# Side-chain replacements in an antibody against a Fusobacterium nucleatum GH114 protein

## The starting design

The starting design is an antibody Fv, made of VH and VL domains, modelled against a glycoside-hydrolase family GH114 TIM-barrel domain-containing protein from Fusobacterium nucleatum. All structures and binding outcomes here come from computer prediction, and none has been measured.

Target sequence: MKKEDLKTKFVSELLPSFNADKLYEAIKDYNDEDINSLDEVKNFLCFLNPENFSDIDEYYQALKNTNYDLLLVEVSYKNAFFTKEQIEDLKIKNNGGKRIVVAYLSIGEAENYRFYWNKKWNKKRPDWIIEESENWEGNYIVKYWSPEWKDIIKEYQKKLDEIEVDGYLLDTVDTYRYFEENYKGTVIN

Starting design: VH: EVQLQQSGAELVRPGSSVKISCKGSGYTFTNSIMNWVKQRPGQGLEWIGQILPVFDFPNYNGKFKGKATLTADKSSSTAYMQLSSLTSEDSAVYFCASIPLSKQKGMEFWGQGTSVTVSS VL: DIVLTQSPASLTVSLGQRATISCRASESDDYGGINNLHWYQQKPGQPPKLLIYRAKKLASGIPARFSGSGSRTDFTLTINPVEADDVATYYCQQYLQIPQTFGGGTKLEIK

Computed backbone of the complex, before any changes:
Amino acid sequence: MKKEDLKTKFVSELLPSFNADKLYEAIKDYNDEDINSLDEVKNFLCFLNPENFSDIDEYYQALKNTNYDLLLVEVSYKNAFFTKEQIEDLKIKNNGGKRIVVAYLSIGEAENYRFYWNKKWNKKRPDWIIEESENWEGNYIVKYWSPEWKDIIKEYQKKLDEIEVDGYLLDTVDTYRYFEENYKGTVIN
Amino acid sequence: EVQLQQSGAELVRPGSSVKISCKGSGYTFTNSIMNWVKQRPGQGLEWIGQILPVFDFPNYNGKFKGKATLTADKSSSTAYMQLSSLTSEDSAVYFCASIPLSKQKGMEFWGQGTSVTVSS
Amino acid sequence: DIVLTQSPASLTVSLGQRATISCRASESDDYGGINNLHWYQQKPGQPPKLLIYRAKKLASGIPARFSGSGSRTDFTLTINPVEADDVATYYCQQYLQIPQTFGGGTKLEIK
């Protein structure tokens, strides 16, 4: 069965009362082309806060049911990562074309809802966790050069590689500015 | 402190083009989404589109495809919006607004607005 | 496109009273009932200011007398008690579906 046949069947059988002209209008800015490089991307979804979903499968299904050319998304939910099979499925748009899946990774601040966060740190933080960001609840300034933090980031990257996302967006790369502003003259090796 | 500083007011003739800038400071420009919003006098807010500077790829409101062109210059932390083939309907205040990627709290940071007046 | 319908278009309240502003979406955002619905305050000559994000969370520096509630297609901004500084136009916005859309606005005035 061809992609176009599935698309047509899906619309008519799942949404029998749906106005077909409105559905056509709703999807005309999306495409079913295979996206093999960033140059081909015509639209994107950025979605990093899945906590309102009831479980990881509901979140996965919501992403799966989209036609964006590039997903910049959180690939975990409450300490569980999407499986390799789920990521492979997400690389296919709902309409059948290929798309790009990019995961978010914070490398300059620790996030207290992540799999690596030790609940004991809520009472007594290790020396390499400095303080909670004033602007970003649940985010903590870290000594980004510390071996403990580097090991956490290495483990995180390994988990992302195992599920085979197409890439990562590295966030919080400007943490060095905190140390420049608050510890002027400090040498950081 | 996060700041978005927009270029100054523009008085232009119909059929011409204008390019509005929005310079960000106090945050990492490439790890945010820059949005553009139109407000005609006495009217509500209308989303034009957004750009993710790390990929330099915009999403457009279909209504503004062909009218607005969004670009970003990572080296200067500046987003641009060009409006082409201007008519009186394009007379408005145009805002840039930034959304940090990791928080997705809506448009948390706004520029001061740039007034564009299209006058024959 | 998701159409956001605000009601009322304007309202007048006394200082110290409760103001309630409604926003209804023409369809739910399709992500498991998650609505990235935001509320903004705009005073004349100023850019909009984020008040409430993701339906109910207070933005930084916003007083607790502002609150948001609702889900799926029906959302409410509540100001209680109303103060003189609250004279403004209030907008709801949905974020996840392209194009992003704003409500038509609600003007709040004080008697």

Numbering is sequential along each chain and follows no antibody scheme. Antibody residues carry the prefix VH or VL, and residues without a prefix belong to the target.

VH supplies most of the interface. Its CDR-H2 loop lies against Leu38, Val41, Phe44 and Leu169, while CDR-H1 hydrogen-bonds to Asp171 and Asp174. CDR-H3 reaches Leu72, Tyr104 and Leu169 and surrounds the loop residue Trp136. VL meets the stretch from Phe47 to Phe53. Each variant is built on the running best, initially this design, and compared with it.

## VH Asn59Trp and VH Lys103Trp

VH Asn59, in CDR-H2, rests on Phe44 and hydrogen-bonds to its backbone. VH Lys103, in CDR-H3, lies against Trp136 and hydrogen-bonds to Asn139.

With tryptophan at both positions, computed binding goes down sharply, and the starting design remains the running best. The variant has no reliable modelled pose, so its contacts are unknown. Either bulky ring could be responsible.

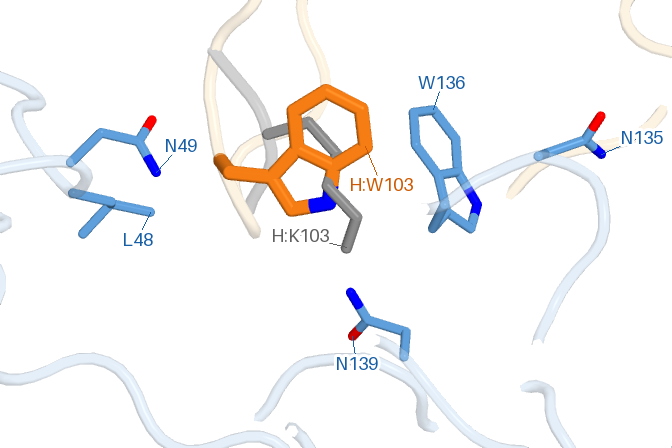
VH Lys103Trp overlaid on the earlier pose near Trp136 and Asn139, with the old side chain gray, the new one orange and target residues blue. Dashes in these pictures mark polar contacts in a single prediction; the discussion ignores those that don't recur across predictions.

## VL Tyr31Phe

VL Tyr31, in CDR-L1, leans on Phe53. The replacement removes only its hydroxyl group.

This is predicted to strengthen binding, and the variant becomes the running best. The ring now nestles among Leu45, Phe47, Phe53, Ala62, Leu63 and Thr66, although packing is lost between VH Val54 and Leu169 and between VH Gln104 and Leu48. Burying a hydroxyl without a partner is costly, so its removal probably lets the ring enter this largely nonpolar pocket.

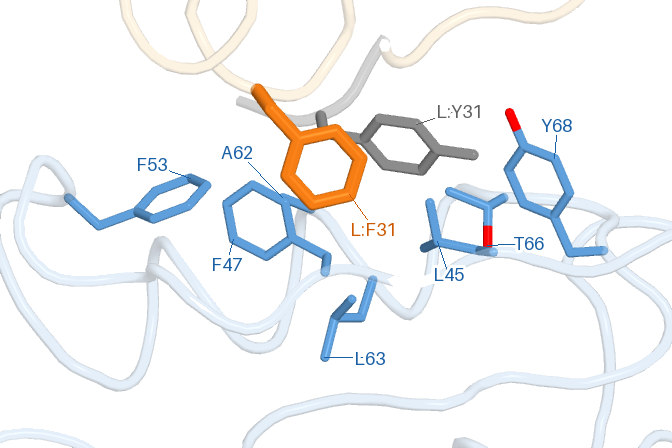
VL Tyr31Phe among Leu45, Phe47, Phe53, Ala62, Leu63 and Thr66.

## VH Asn59Phe

In the running best, VH Asn59 touches Asn43 and Phe44 and still hydrogen-bonds to the Phe44 backbone. Phenylalanine substitutes an aromatic ring for its amide.

Computed binding drops steeply, and the replacement is discarded. The antibody can no longer be placed with confidence. An exposed backbone group on a strand needs a polar partner, which phenylalanine cannot supply, though its size may also matter.

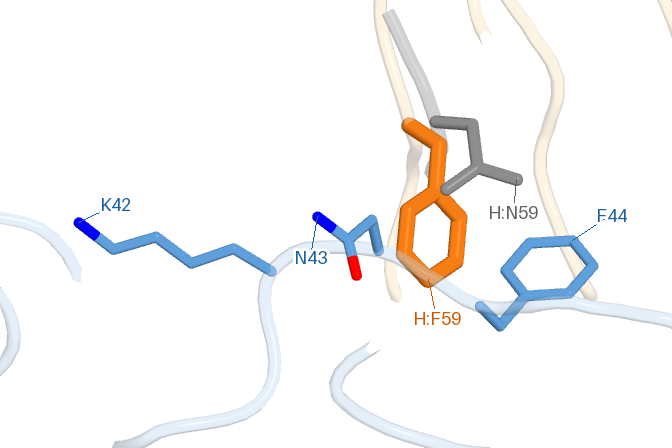
VH Asn59Phe overlaid on the earlier pose beside Lys42, Asn43 and Phe44.

## VH Asn59Ser

Serine puts a smaller polar side chain in place of the same asparagine, beside Asn43 and the Phe44 backbone.

This too is predicted to weaken binding greatly, again without a dependable pose, so asparagine stays. Bulk cannot explain this result. The position seems to need the reach and geometry of the amide, and serine is probably too short to make the same bond.

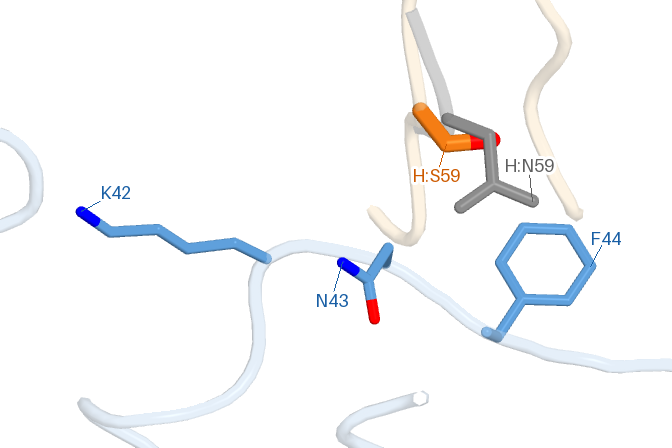
VH Asn59Ser overlaid on the earlier pose beside Lys42, Asn43 and Phe44.

## VL Leu96Trp

VL Leu96, in CDR-L3, sits against the strand residues Leu45 and Phe47. Tryptophan offers a much larger hydrophobic surface.

Computed binding goes down, and leucine is retained. The tryptophan touches only Phe47. Elsewhere, VH Val54 regains Leu169, VH Gln104 regains Leu48 and VH Phe57 reaches Leu38, without making up the difference. The rigid indole may fit this spot less well than a compact aliphatic chain.

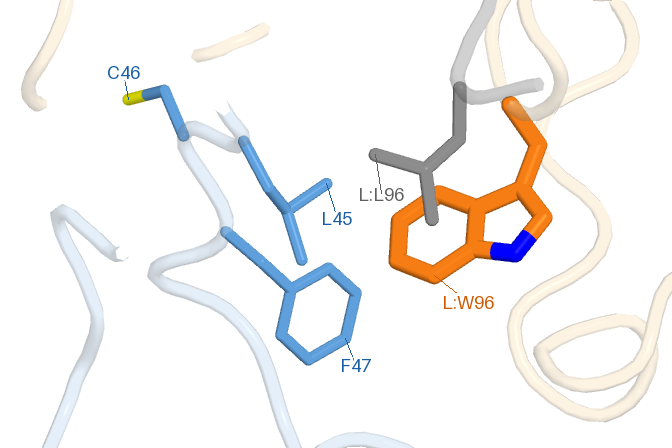
VL Leu96Trp beside Leu45, Cys46 and Phe47.

## VH Phe57Ile

VH Phe57, in CDR-H2, covers Val41, Phe44 and Leu70. Isoleucine is also hydrophobic, but smaller and branched.

Computed binding goes up, making this the running best. The isoleucine contacts Val41, Asn43 and Phe44. CDR-H1 also gains packing, with VH Thr28 on Val173, VH Asn31 on Asp171 and VH Ile33 on Phe44. A smaller side chain may allow VH as a whole to settle more closely.

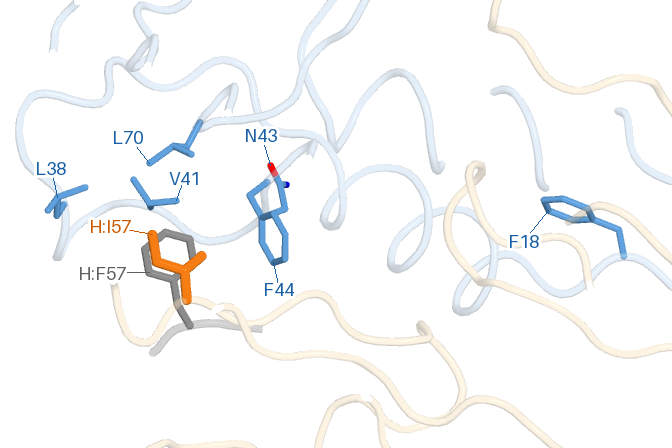
VH Phe57Ile with Leu38, Val41, Asn43, Phe44 and Leu70.

## VH Lys103Arg

VH Lys103 now forms a salt bridge with Glu109 while lying along Trp136. Arginine preserves the positive charge.

Computed binding is essentially unchanged, and lysine is kept. Arginine maintains the Trp136 contact but not the salt bridge, and another bridge, from framework residue VH Lys65 to Asp29, also disappears. Neither charge pair therefore seems essential.

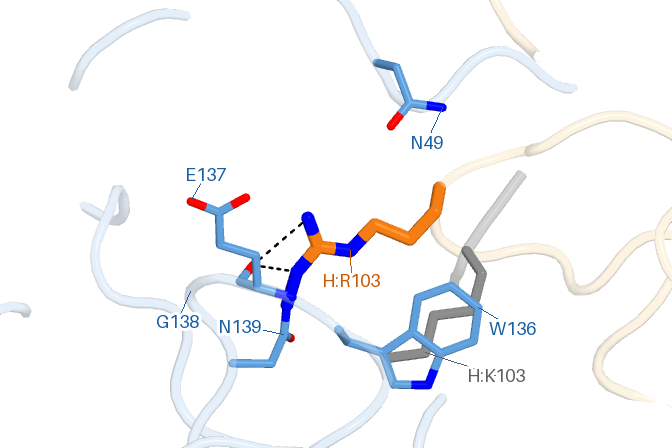
VH Lys103Arg near Trp136, Glu137 and Asn139, with the earlier antibody overlaid on the new pose.

## VL Gly32Arg

VL Gly32, in CDR-L1, only grazes Phe53. Arginine adds a long, charged side chain.

The prediction shows no real change in binding, so the running best keeps glycine. The arginine does form a salt bridge with Glu58. Water competes well for exposed charges, which may explain why the new pair brings no net gain.

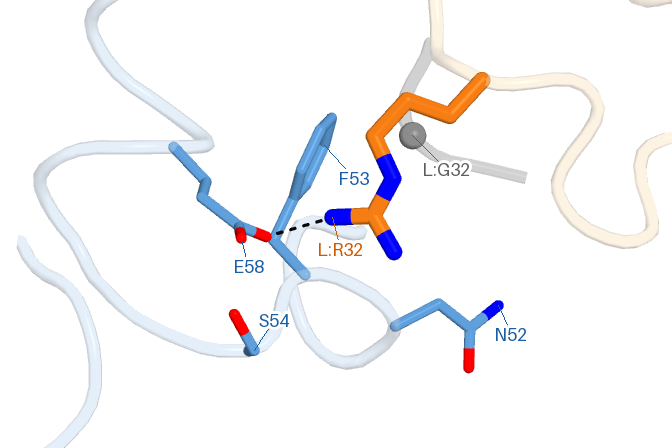
VL Gly32Arg near Asn52, Phe53 and Glu58.

## VH Tyr27His and VH Asn59Tyr

VH Tyr27, in CDR-H1, brushes Asp174 and Arg177. VH Asn59 holds its place against Asn43 and Phe44, with its bond to the Phe44 backbone.

Together the replacements are predicted to weaken binding severely, and neither is kept. The histidine scarcely reaches Asp174, and the new tyrosine touches Asn43 but loses Phe44 and the hydrogen bond. CDR-H3 gains contacts with Trp136 and Cys46 while giving up bonds to Asp171 and Glu109, and VH Thr28 leaves Val173. The earlier variants make VH position 59 the likelier cause, although the histidine is not tested alone.

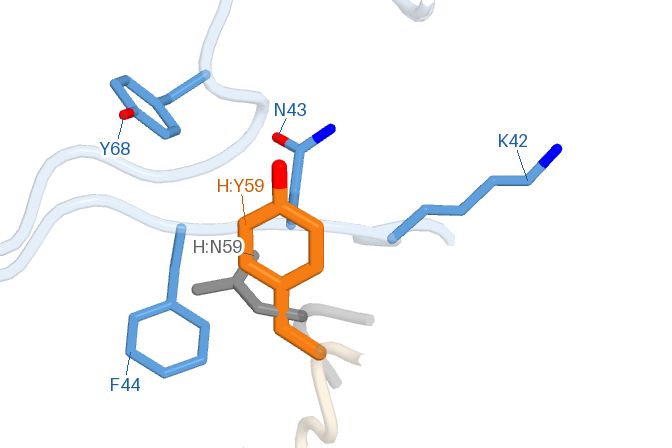
VH Asn59Tyr beside Asn43, Phe44 and Tyr68.

## VH Pro58Val and VL Leu96Ile

VH Pro58, in CDR-H2, skims Lys42, Asn43 and Phe44. VL Leu96 at this stage rests on Phe47.

Computed binding goes up, and both replacements enter the running best. Each new side chain makes much the same contacts as the old one. VH Phe55 gains Leu169, while packing is lost from VH Asn31 to Asp171, VH Ile33 to Phe44 and VH Leu52 to Leu72. These contacts do not explain the gain, and neither replacement can be credited separately.

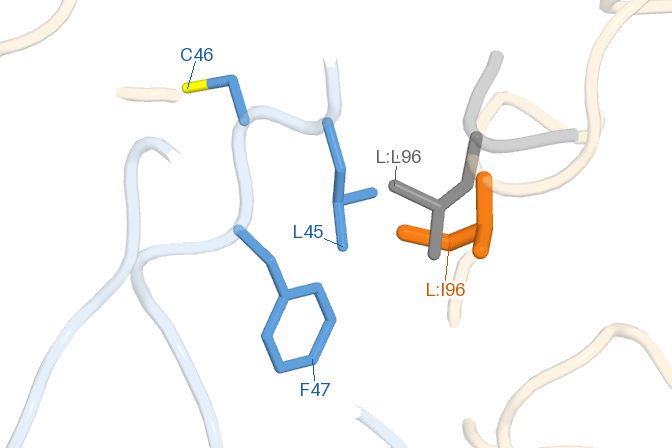
VL Leu96Ile beside Leu45, Cys46 and Phe47.

## VH Ile33Asp

VH Ile33, in CDR-H1, lies against Cys46. Aspartate introduces a negative charge there.

The replacement is predicted to weaken binding and is set aside. The aspartate loses Cys46 and makes only a glancing contact with Phe44. This nonpolar face of the strand probably offers a carboxylate nothing in return for the water it must shed.

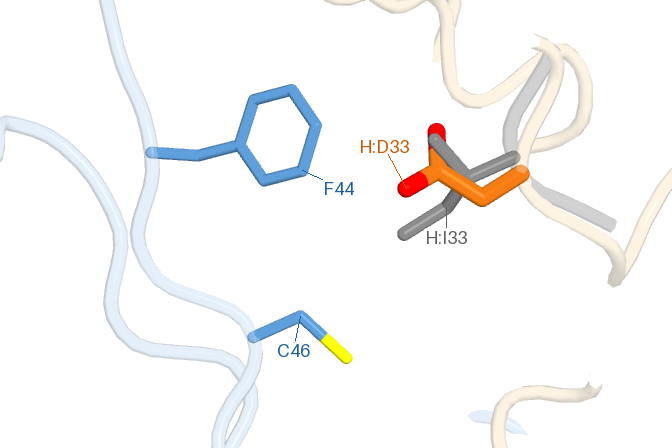
VH Ile33Asp near Phe44 and Cys46.

## VH Leu52Ile and VH Leu101Gln

VH Leu52, in CDR-H2, contacts Phe44, and VH Leu101, in CDR-H3, contacts Leu169. One replacement moves a branch point, and the other adds polarity.

Computed binding goes down a long way, so both leucines stay. The pose shifts. Isoleucine keeps Phe44, but glutamine leaves Leu169 to lie against Trp136 and hydrogen-bond with it. VH Phe55 also loses Leu169, VH Ile57 loses a contact with Leu70, and VH Gln104 no longer packs against Leu48. Uncovering Leu169 is a plausible cause, but the isoleucine may contribute.

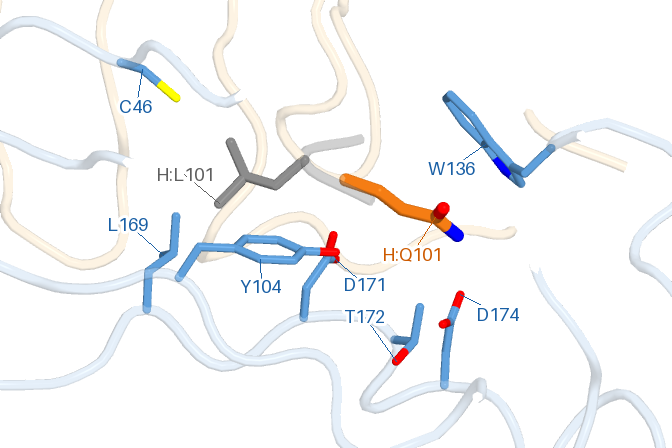
VH Leu101Gln with Tyr104, Trp136, Leu169 and Asp171.

## VH Gln50Trp

VH Gln50, at the start of CDR-H2, also touches Phe44. Tryptophan would place an aromatic ring next to it.

Computed binding goes down, and glutamine is retained. The tryptophan contacts Phe44 without gaining another partner, and the salt bridge from VH Lys65 to Asp29 is lost. Since VH Lys103Arg loses that bridge harmlessly, crowding around Phe44 is a more likely, though unproven, explanation.

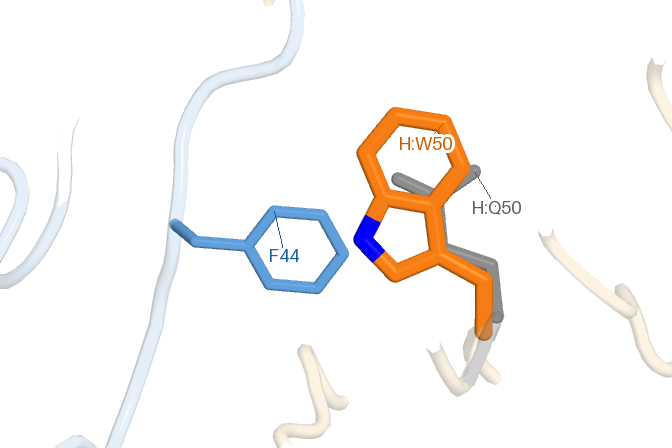
VH Gln50Trp beside Phe44.

## VH Leu52Ser and VL Ile96Pro

VH Leu52 lies on Phe44 and VL Ile96 on Phe47. Serine makes the first position small and polar, and proline constrains the backbone at the second.

A large loss of binding is predicted, and the running best stands. In a shifted pose, serine still touches Phe44, while proline trades Phe47 for Leu45. VH Ile33 picks up Phe44, VH Phe55 reaches Leu70 and VH Ile57 reaches Asn43. Thinner cover over the two target phenylalanines may outweigh these additions, but the replacements cannot be separated.

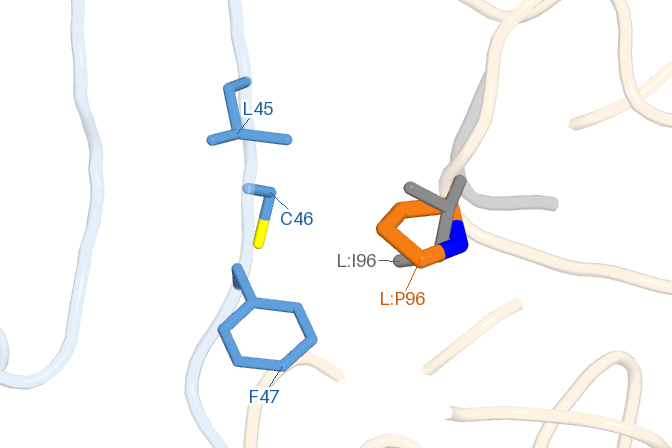
VL Ile96Pro beside Leu45, Cys46 and Phe47.

## VH Ile57Trp and VH Lys103Asp

VH Ile57 now contacts Val41, Phe44 and Leu70, and VH Lys103 pairs with Glu109 and lies on Trp136. The variant enlarges the first and reverses the charge of the second.

Computed binding falls sharply, and neither replacement is carried forward. The pose moves, with tryptophan spanning Leu38, Phe44, Leu70 and Leu72, while VH Leu52 loses Phe44 and VH Phe55 loses Leu38 and Val102. Aspartate keeps Trp136 but has no salt bridge, and VH Thr28 gains Asp174. The indole may displace its neighbors, and the aspartate may be repelled by Glu109. Either or both could account for the result.

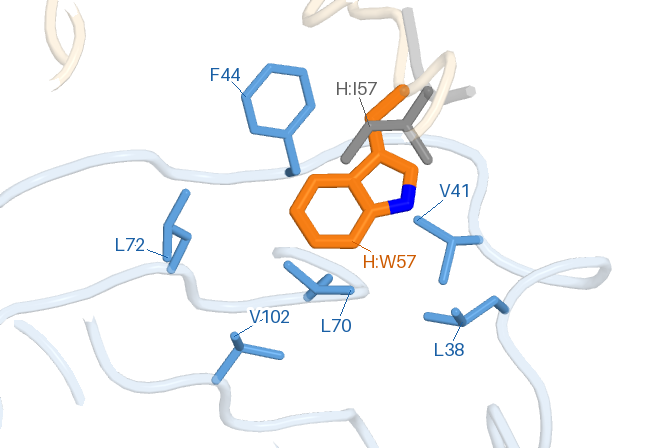
VH Ile57Trp among Leu38, Val41, Phe44, Leu70, Leu72 and Val102.

## The final design

The best design overall carries VL Tyr31Phe, VH Phe57Ile, VH Pro58Val and VL Leu96Ile. Its computed binding is far stronger than that of the starting design, and its interface is predicted with confidence.

Final design: VH: EVQLQQSGAELVRPGSSVKISCKGSGYTFTNSIMNWVKQRPGQGLEWIGQILPVFDIVNYNGKFKGKATLTADKSSSTAYMQLSSLTSEDSAVYFCASIPLSKQKGMEFWGQGTSVTVSS VL: DIVLTQSPASLTVSLGQRATISCRASESDDFGGINNLHWYQQKPGQPPKLLIYRAKKLASGIPARFSGSGSRTDFTLTINPVEADDVATYYCQQYIQIPQTFGGGTKLEIK

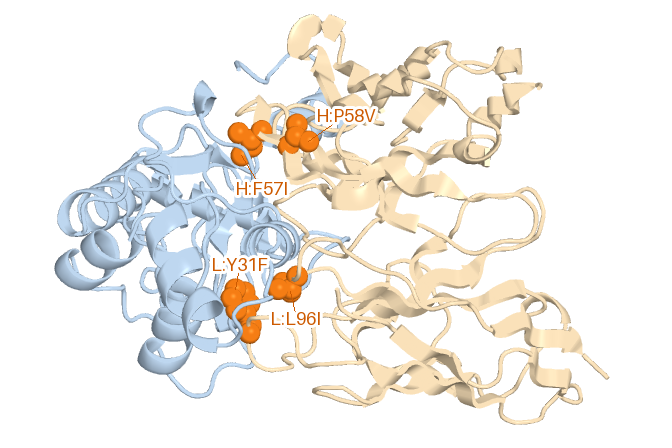
The whole final complex, with the target pale blue, the antibody pale orange and the side chains that differ from the start as orange spheres.

## What this target wants from a binder

The predictions favor close hydrophobic packing along the strand from Asn43 to Phe47, together with a precisely placed polar contact. VH position 59 needs asparagine, whose amide bonds to the Phe44 backbone. Every variant that replaces it is predicted to bind much more weakly.

Phenylalanine is preferred to tyrosine at VL position 31, in the pocket formed by Leu45, Phe47, Phe53, Ala62 and Leu63. Isoleucine suits VH position 57, against Val41, Phe44 and Leu70, and VH position 33, against Cys46. A compact aliphatic residue suits VL position 96, on Phe47. Leucines at VH positions 52 and 101, covering Phe44 and Leu169, are worth keeping, although the evidence comes only from paired replacements. At VH position 103, lysine and arginine serve about equally beside Trp136.

The predictions argue against tryptophan at VH position 50 or VL position 96, and against a negative charge beside Cys46. Adding a peripheral salt bridge brings no computed benefit, whereas modest changes to the shape and polarity of hydrophobic side chains do.